The target is a response regulatory domain-containing protein from Lentisphaera, possibly just one domain of it: MSLYKSTFPAILLIESDPQMSEFFSRMISNCGYEVLTISSEDEFSSLNEDEIGIIHACIINELQDYDEFFKTYEYAFRSHNIKKAPIILITSGDEDLEPSVVSKTFHISRKVNFNFSELTEKIHDAILL

The starting design is a 63-residue minibinder: QEEEEEEEEERQEEIIEEFGKEILDKSFEEGDEEALKFFFKFLRYLNDPVLKERLLRAYEARQ

Modelled complex:
């Protein structure tokens, strides 16, 4: 039995554009997931520990500072002694991601016309971990 | 199985089309210049030429 399969899994969405955030929220909710939206990495740092403990995957549309985000991310889950949520990183496709980022994330590139079925597949894959 | 995947795709298409039309409403009814910029950005995200064409026709009908 999956640890999280019996209820609606919570997905954290980090997206600074409010219209794109609403669009992704609608698509993700249509798949049966609850969505917690935040508009910046600073807001992620201020989540209380109960909210962090219910997140089953984290979707990020573009990062500004990978090193700072991953430090905060690792600390948040380690300090709550919970399983770290997988990260789905969506990029424009212009970035050369460092190997350490690639090994920590499921990656979707918008460079080849964004495919929403790919997003839902990645979410399903991430939750099954 | 194939029927369930087809129904899911139809629901996704409905959400995409509905959202695109809501953005057009903001643009034309509220005079929101940023909504129009987002509408064309949104169209570039879409991988479906039929949905793109439907939304473009909706835009042209509002002009």

The target's site combines hydrophobic helix residues (Met20, Phe23, Met27, Phe116) with polar and charged ones (Gln19, Glu22, Arg26, Asn30) and the loops bearing Asp17 and Asn113. The binder meets it mainly with its first two helices. Every structure and outcome here comes from computer prediction, with nothing measured in an assay. Each mutant is built on and compared with the baseline, the best design so far.

## Positions 19 and 34

What happens when the binder changes phenylalanine 19 to histidine and glutamate 34 to methionine?

The modelled interaction gets far weaker, and the mutations are dropped. Binder Phe19 lies against the target's Gln19, Glu22, Phe23 and Arg26, while binder Glu34 has no consistent contact. The mutant cannot be placed reliably. Histidine's smaller, more polar ring is the likelier cause, though the two mutations are not separated.

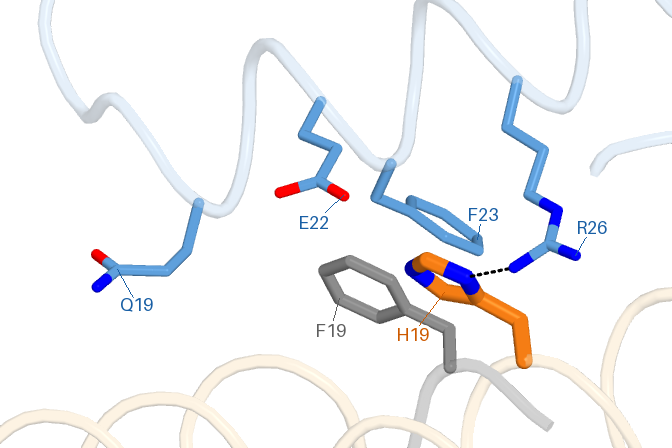
Phenylalanine 19 to histidine near target Gln19, Glu22, Phe23 and Arg26, with the old side chain gray, the new one orange and target residues blue. The close-ups each come from a single predicted structure, whose polar contacts are dashed; the discussion ignores those that don't recur across predictions.

## Positions 8, 38 and 44

How does the binder fare with glutamate 8 to arginine, phenylalanine 38 to tyrosine and arginine 44 to glutamate?

It is less likely to bind, by the model, so the baseline stays. Binder Arg8 gains a backbone hydrogen bond with target Asn30, and Tyr38 bonds to target Asp17 but gives up Met20. Position 44 stays off the interface. The binder's Phe19 and Ile23 also lose contacts, so the new hydrogen bonds may not repay the lost packing.

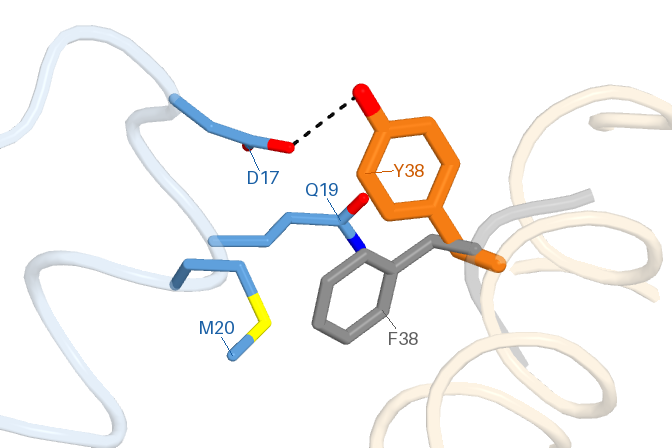
Phenylalanine 38 to tyrosine, with target Asp17, Gln19 and Met20.

## Positions 23, 26 and 44

What comes of isoleucine 23 to valine, lysine 26 to arginine and arginine 44 to glycine?

The modelled interaction gets stronger, and this mutant becomes the baseline. Where lysine only grazes target Gln19, binder Arg26 hydrogen-bonds to it and forms a salt bridge with target Glu22. Binder Val23 draws back from that glutamine, and Gly44 makes no lasting contact. Arginine's broad, bond-donating tip plausibly helps, although like charges now sit close: the two chains' Arg26 residues, and their Glu22 residues.

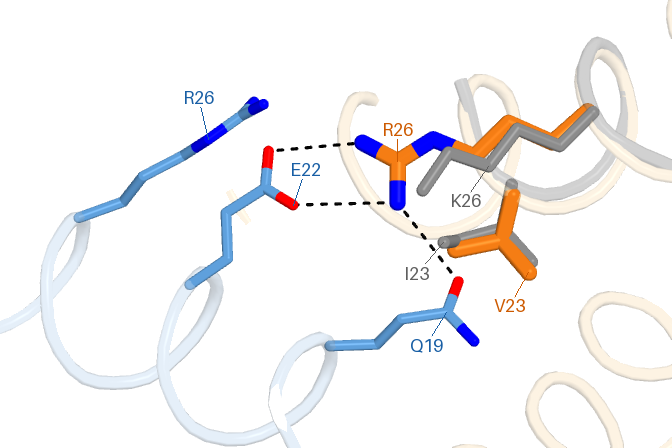
Lysine 26 to arginine and isoleucine 23 to valine, with target Gln19, Glu22 and Arg26.

## Positions 16 and 34

What is the effect of isoleucine 16 to lysine with glutamate 34 to arginine?

The baseline holds, as the modelled interaction weakens. Binder Ile16 rests against target Phe23 and Phe116; lysine keeps Phe23 but swaps Phe116 for Met27. Binder position 34 only brushes target Gln19 either way. Hydrogen bonds from the binder's Gln12 and Arg26 also vanish, suggesting that a charge in this hydrophobic patch unsettles the wider fit.

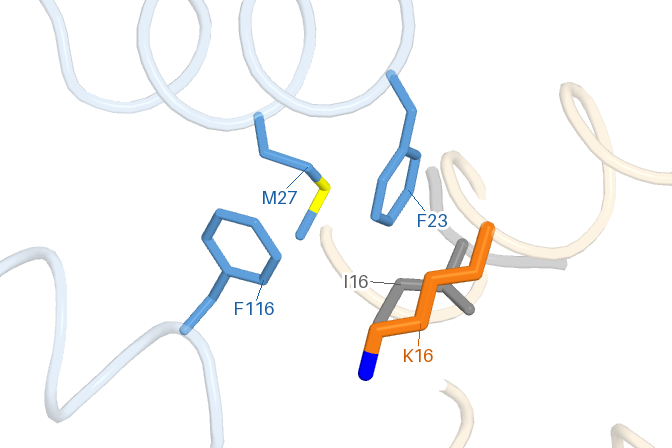
Isoleucine 16 to lysine, with target Phe23, Met27 and Phe116.

## Positions 38 and 45

What if the mutations are phenylalanine 38 to tyrosine and tyrosine 45 to phenylalanine?

This mutant is far less likely to bind, by the model, and is discarded. In the baseline, binder Phe38 covers target Asp17, Gln19 and Met20, while Tyr45 touches target Met20 and Arg110 and hydrogen-bonds to Asn61. Phenylalanine lacks the hydroxyl for that bond. However, Tyr38 also appears in an earlier weaker mutant, and with no dependable structure, neither mutation can be singled out.

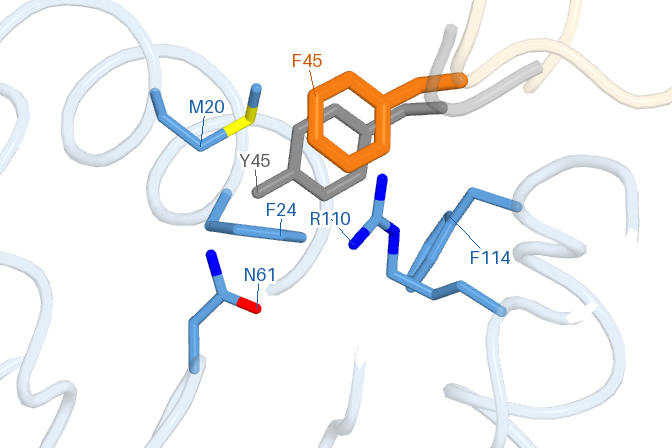
Tyrosine 45 to phenylalanine, with target Met20, Phe24, Asn61, Arg110 and Phe114.

## Positions 26 and 42

How does the model respond to arginine 26 to tyrosine and phenylalanine 42 to tyrosine?

It predicts a much weaker interaction, leaving the baseline in place. The mutant's position on the target is uncertain. Tyrosine cannot reproduce binder Arg26's salt bridge with target Glu22, and Tyr42 adds a polar hydroxyl to a ring that sits against target Phe23. Either could be costly.

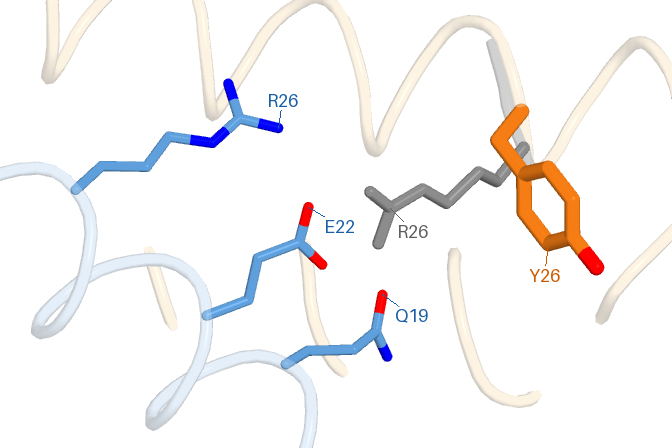
Arginine 26 to tyrosine, laid onto the baseline's pose, with target Gln19, Glu22 and Arg26.

## Positions 12, 42 and 47

What follows from glutamine 12 to glutamate, phenylalanine 42 to methionine and asparagine 47 to aspartate?

The modelled interaction weakens sharply, and none is kept. Binder Glu12 retains target Met27 and Ser117 but loses Phe116 and the hydrogen bond to Thr120. Binder Met42 still meets target Phe23, without a ring, and Asp47 loses asparagine's bond to the backbone of target Phe114. Several neighboring contacts also slip, which makes the cause hard to locate.

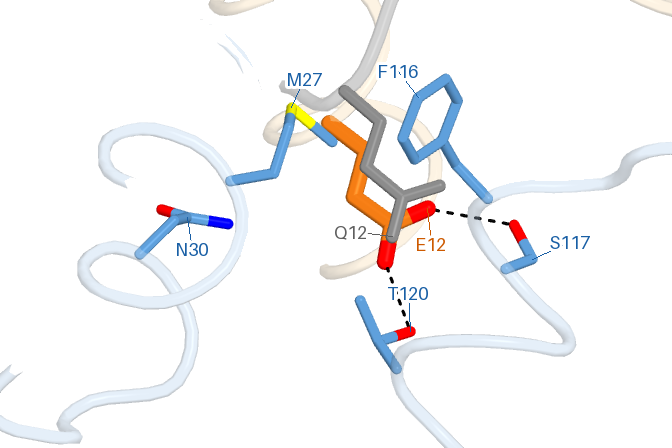
Glutamine 12 to glutamate, with target Met27, Asn30, Phe116, Ser117 and Thr120.

## Positions 8, 12 and 47

And glutamate 8 to glutamine, together with glutamine 12 to glutamate and asparagine 47 to aspartate?

The modelled interaction is about the same, and the baseline stands. Binder Gln8 remains peripheral, Glu12 hydrogen-bonds to target Ser117 and Thr120, and Asp47 lies against target Asn113 and Phe114. Both acidic replacements are tolerated here, which points to Met42 as the previous mutant's problem, unless Gln8 compensates.

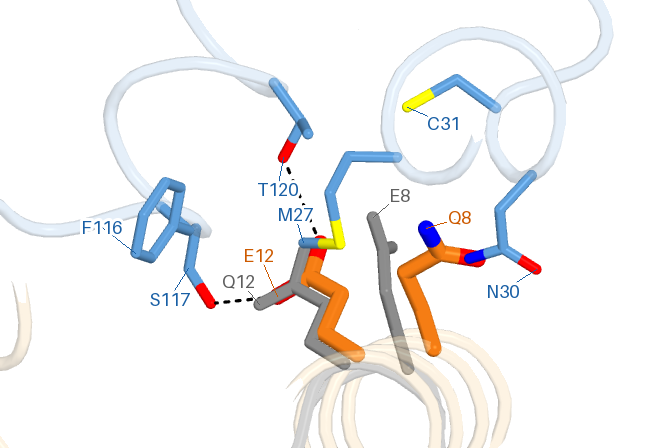
Glutamine 12 to glutamate and glutamate 8 to glutamine, with target Met27, Asn30, Cys31, Phe116, Ser117 and Thr120.

## Positions 8 and 27

Where do glutamate 8 to isoleucine and serine 27 to tyrosine lead?

They make the design more likely to bind, by the model, and both carry forward. Glutamate only skims target Cys31 and Thr120, whereas binder Ile8 settles against Cys31 and makes a backbone hydrogen bond with Asn30. Binder position 27 stays clear of the target, so the closer fit at position 8 is the more apparent explanation. The gain comes despite binder Tyr45 losing its bond to target Asn61.

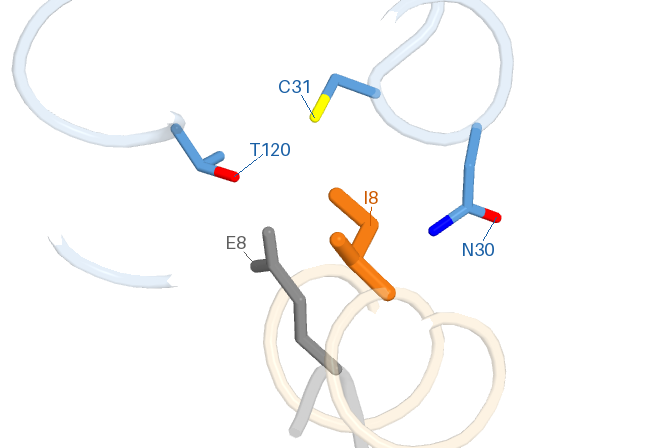
Glutamate 8 to isoleucine, with target Asn30, Cys31 and Thr120.

## Positions 35 and 46

What do alanine 35 to methionine and leucine 46 to valine do?

The modelled interaction strengthens, giving a new baseline. Binder Met35 reaches across to target Gln19, which alanine hardly meets, while Val46 gives up faint contacts with target Asn113 and Phe116. Binder Lys41 gains target Met20, and Tyr45 gains Phe24 and recovers its Asn61 bond. Better seating of the second helix may outweigh the loss of binder Ile8's contact with target Cys31 and binder Arg26's salt bridge.

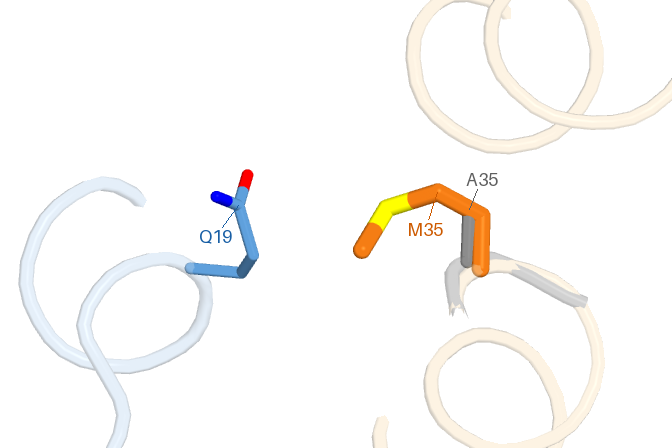
Alanine 35 to methionine, with target Gln19.

## Positions 50 and 60

What about valine 50 to glutamate and glutamate 60 to arginine?

The model sees essentially no change, and the baseline is retained. Both positions lie on the binder's third helix and have no persistent target contact before or after, which probably explains why their charges matter little.

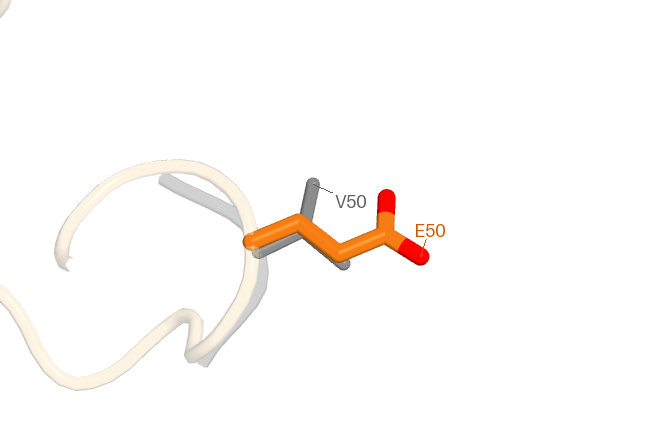
Valine 50 to glutamate, with no target residue close enough to draw.

## Positions 22 and 42

How do glutamate 22 to arginine and phenylalanine 42 to leucine turn out?

The design becomes much less likely to bind, by the model, so both are set aside. Binder Arg22 trades a salt bridge with target Arg26 for one with target Glu22. Binder Leu42 still touches target Phe23, and Phe38 loses target Asp17. As with methionine, contact alone may not replace the aromatic ring at position 42, though the charge reversal could contribute.

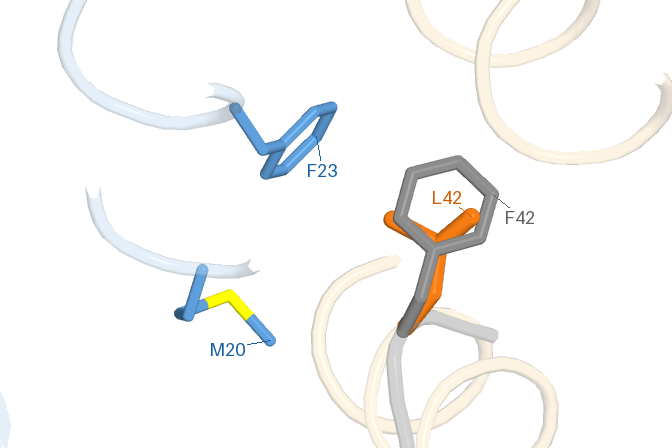
Phenylalanine 42 to leucine, with target Met20 and Phe23.

## Positions 12 and 19

What results from glutamine 12 to glycine with phenylalanine 19 to leucine?

A far weaker modelled interaction results, and the baseline remains. Lacking a side chain, binder Gly12 loses the hydrogen bonds to target Ser117 and Thr120 and most of glutamine's packing; glycine also tends to destabilize helices. Binder Leu19 keeps target Phe23 but no longer spans Gln19 and Glu22. Both losses probably count.

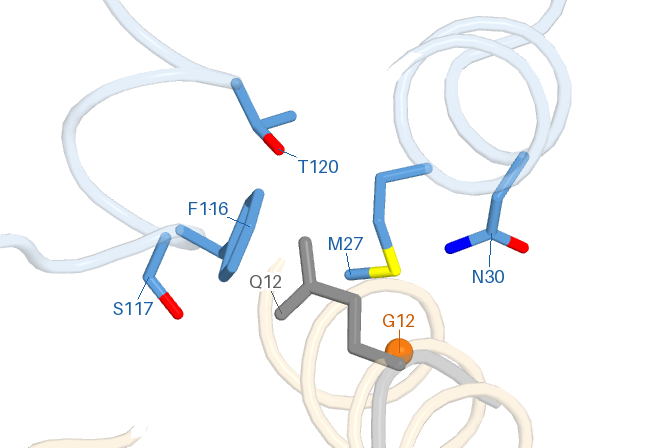
Glutamine 12 to glycine, with target Met27, Asn30, Phe116, Ser117 and Thr120.

## Positions 8, 9 and 35

What happens with isoleucine 8 to tyrosine, glutamate 9 to aspartate and methionine 35 to phenylalanine?

The modelled interaction gets weaker, and the mutant is not adopted. Binder Tyr8 exchanges the backbone bond with target Asn30 for contact with Thr120. Binder Asp9 turns a marginal contact with target Ser117 into a hydrogen bond, and Phe35 meets target Gln19 as methionine does. These contacts do not clearly explain the decline.

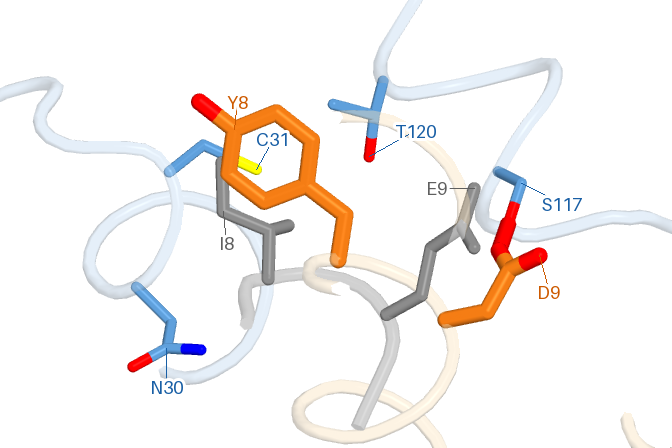
Isoleucine 8 to tyrosine and glutamate 9 to aspartate, with target Asn30, Cys31, Ser117 and Thr120.

## Positions 11 and 38

How does the binder take arginine 11 to lysine and phenylalanine 38 to leucine?

It is about as likely to bind, by the model, and the baseline is unchanged. Binder Lys11 preserves the contact with target Asn30. Leu38 keeps target Gln19 and Met20 but loses Asp17, and binder Phe19 loses target Glu22. Position 38 seems to need hydrophobic bulk more than a ring.

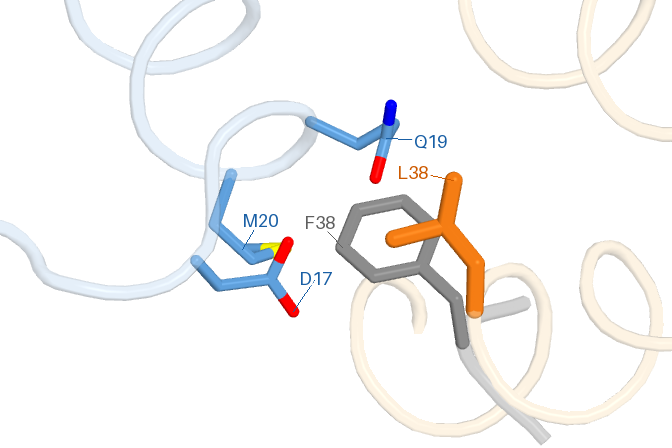
Phenylalanine 38 to leucine, with target Asp17, Gln19 and Met20.

## Positions 12 and 42

What is the result of glutamine 12 to tyrosine and phenylalanine 42 to tyrosine?

The modelled interaction is far weaker, so neither is carried forward. No trustworthy arrangement emerges. Tyrosine may be too bulky for the space binder Gln12 fills among target Met27, Phe116, Ser117 and Thr120, and Tyr42 again brings a hydroxyl to the contact with target Phe23.

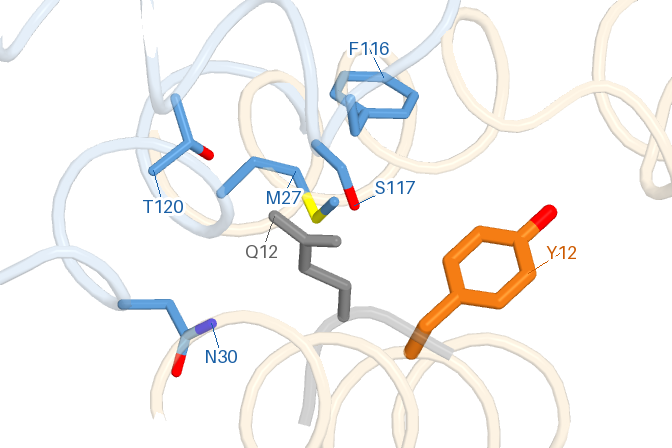
Glutamine 12 to tyrosine, laid onto the baseline's pose, with target Met27, Asn30, Phe116, Ser117 and Thr120.

## The resulting design

The best design overall has this sequence: QEEEEEEIEERQEEIIEEFGKEVLDRYFEEGDEEMLKFFFKFLGYVNDPVLKERLLRAYEARQ

It carries Ile8, Val23, Arg26, Tyr27, Met35, Gly44 and Val46. Its interface is confidently predicted, and it is far more likely to bind, by the model, than the starting design.

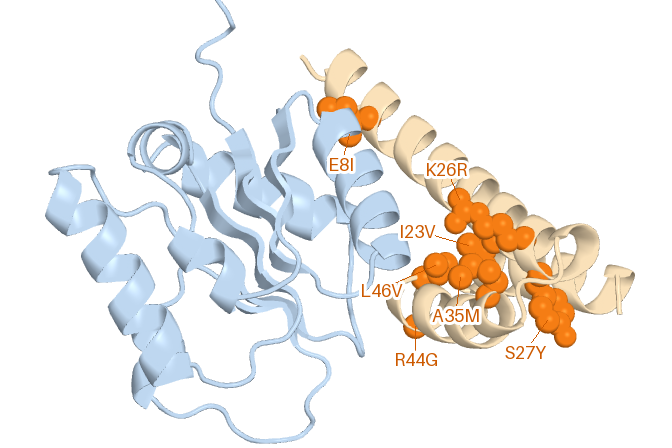
The whole final complex, target pale blue and binder pale orange, with side chains that differ from the start as orange spheres.

The predictions favor a hydrophobic center, with binder Ile16, Phe19 and Phe42 around target Phe23, Ile15 against Met27, and Tyr45 against Met20 and Phe24. Binder position 38 suits phenylalanine or leucine, and position 12 suits glutamine or glutamate, which can hydrogen-bond to target Ser117 and Thr120.

At the edges, the favored design places Ile8 by target Asn30 and both Arg26 and Met35 by target Gln19. Its Glu22 pairs with target Arg26, and its Lys41 with target Asp17.

Although no mutation is tested alone, the predictions argue against replacing binder Phe19 or Phe42, and against lysine at 16, tyrosine at 38, and glycine or tyrosine at 12. They favor keeping the central packing intact over trading it for extra hydrogen bonds.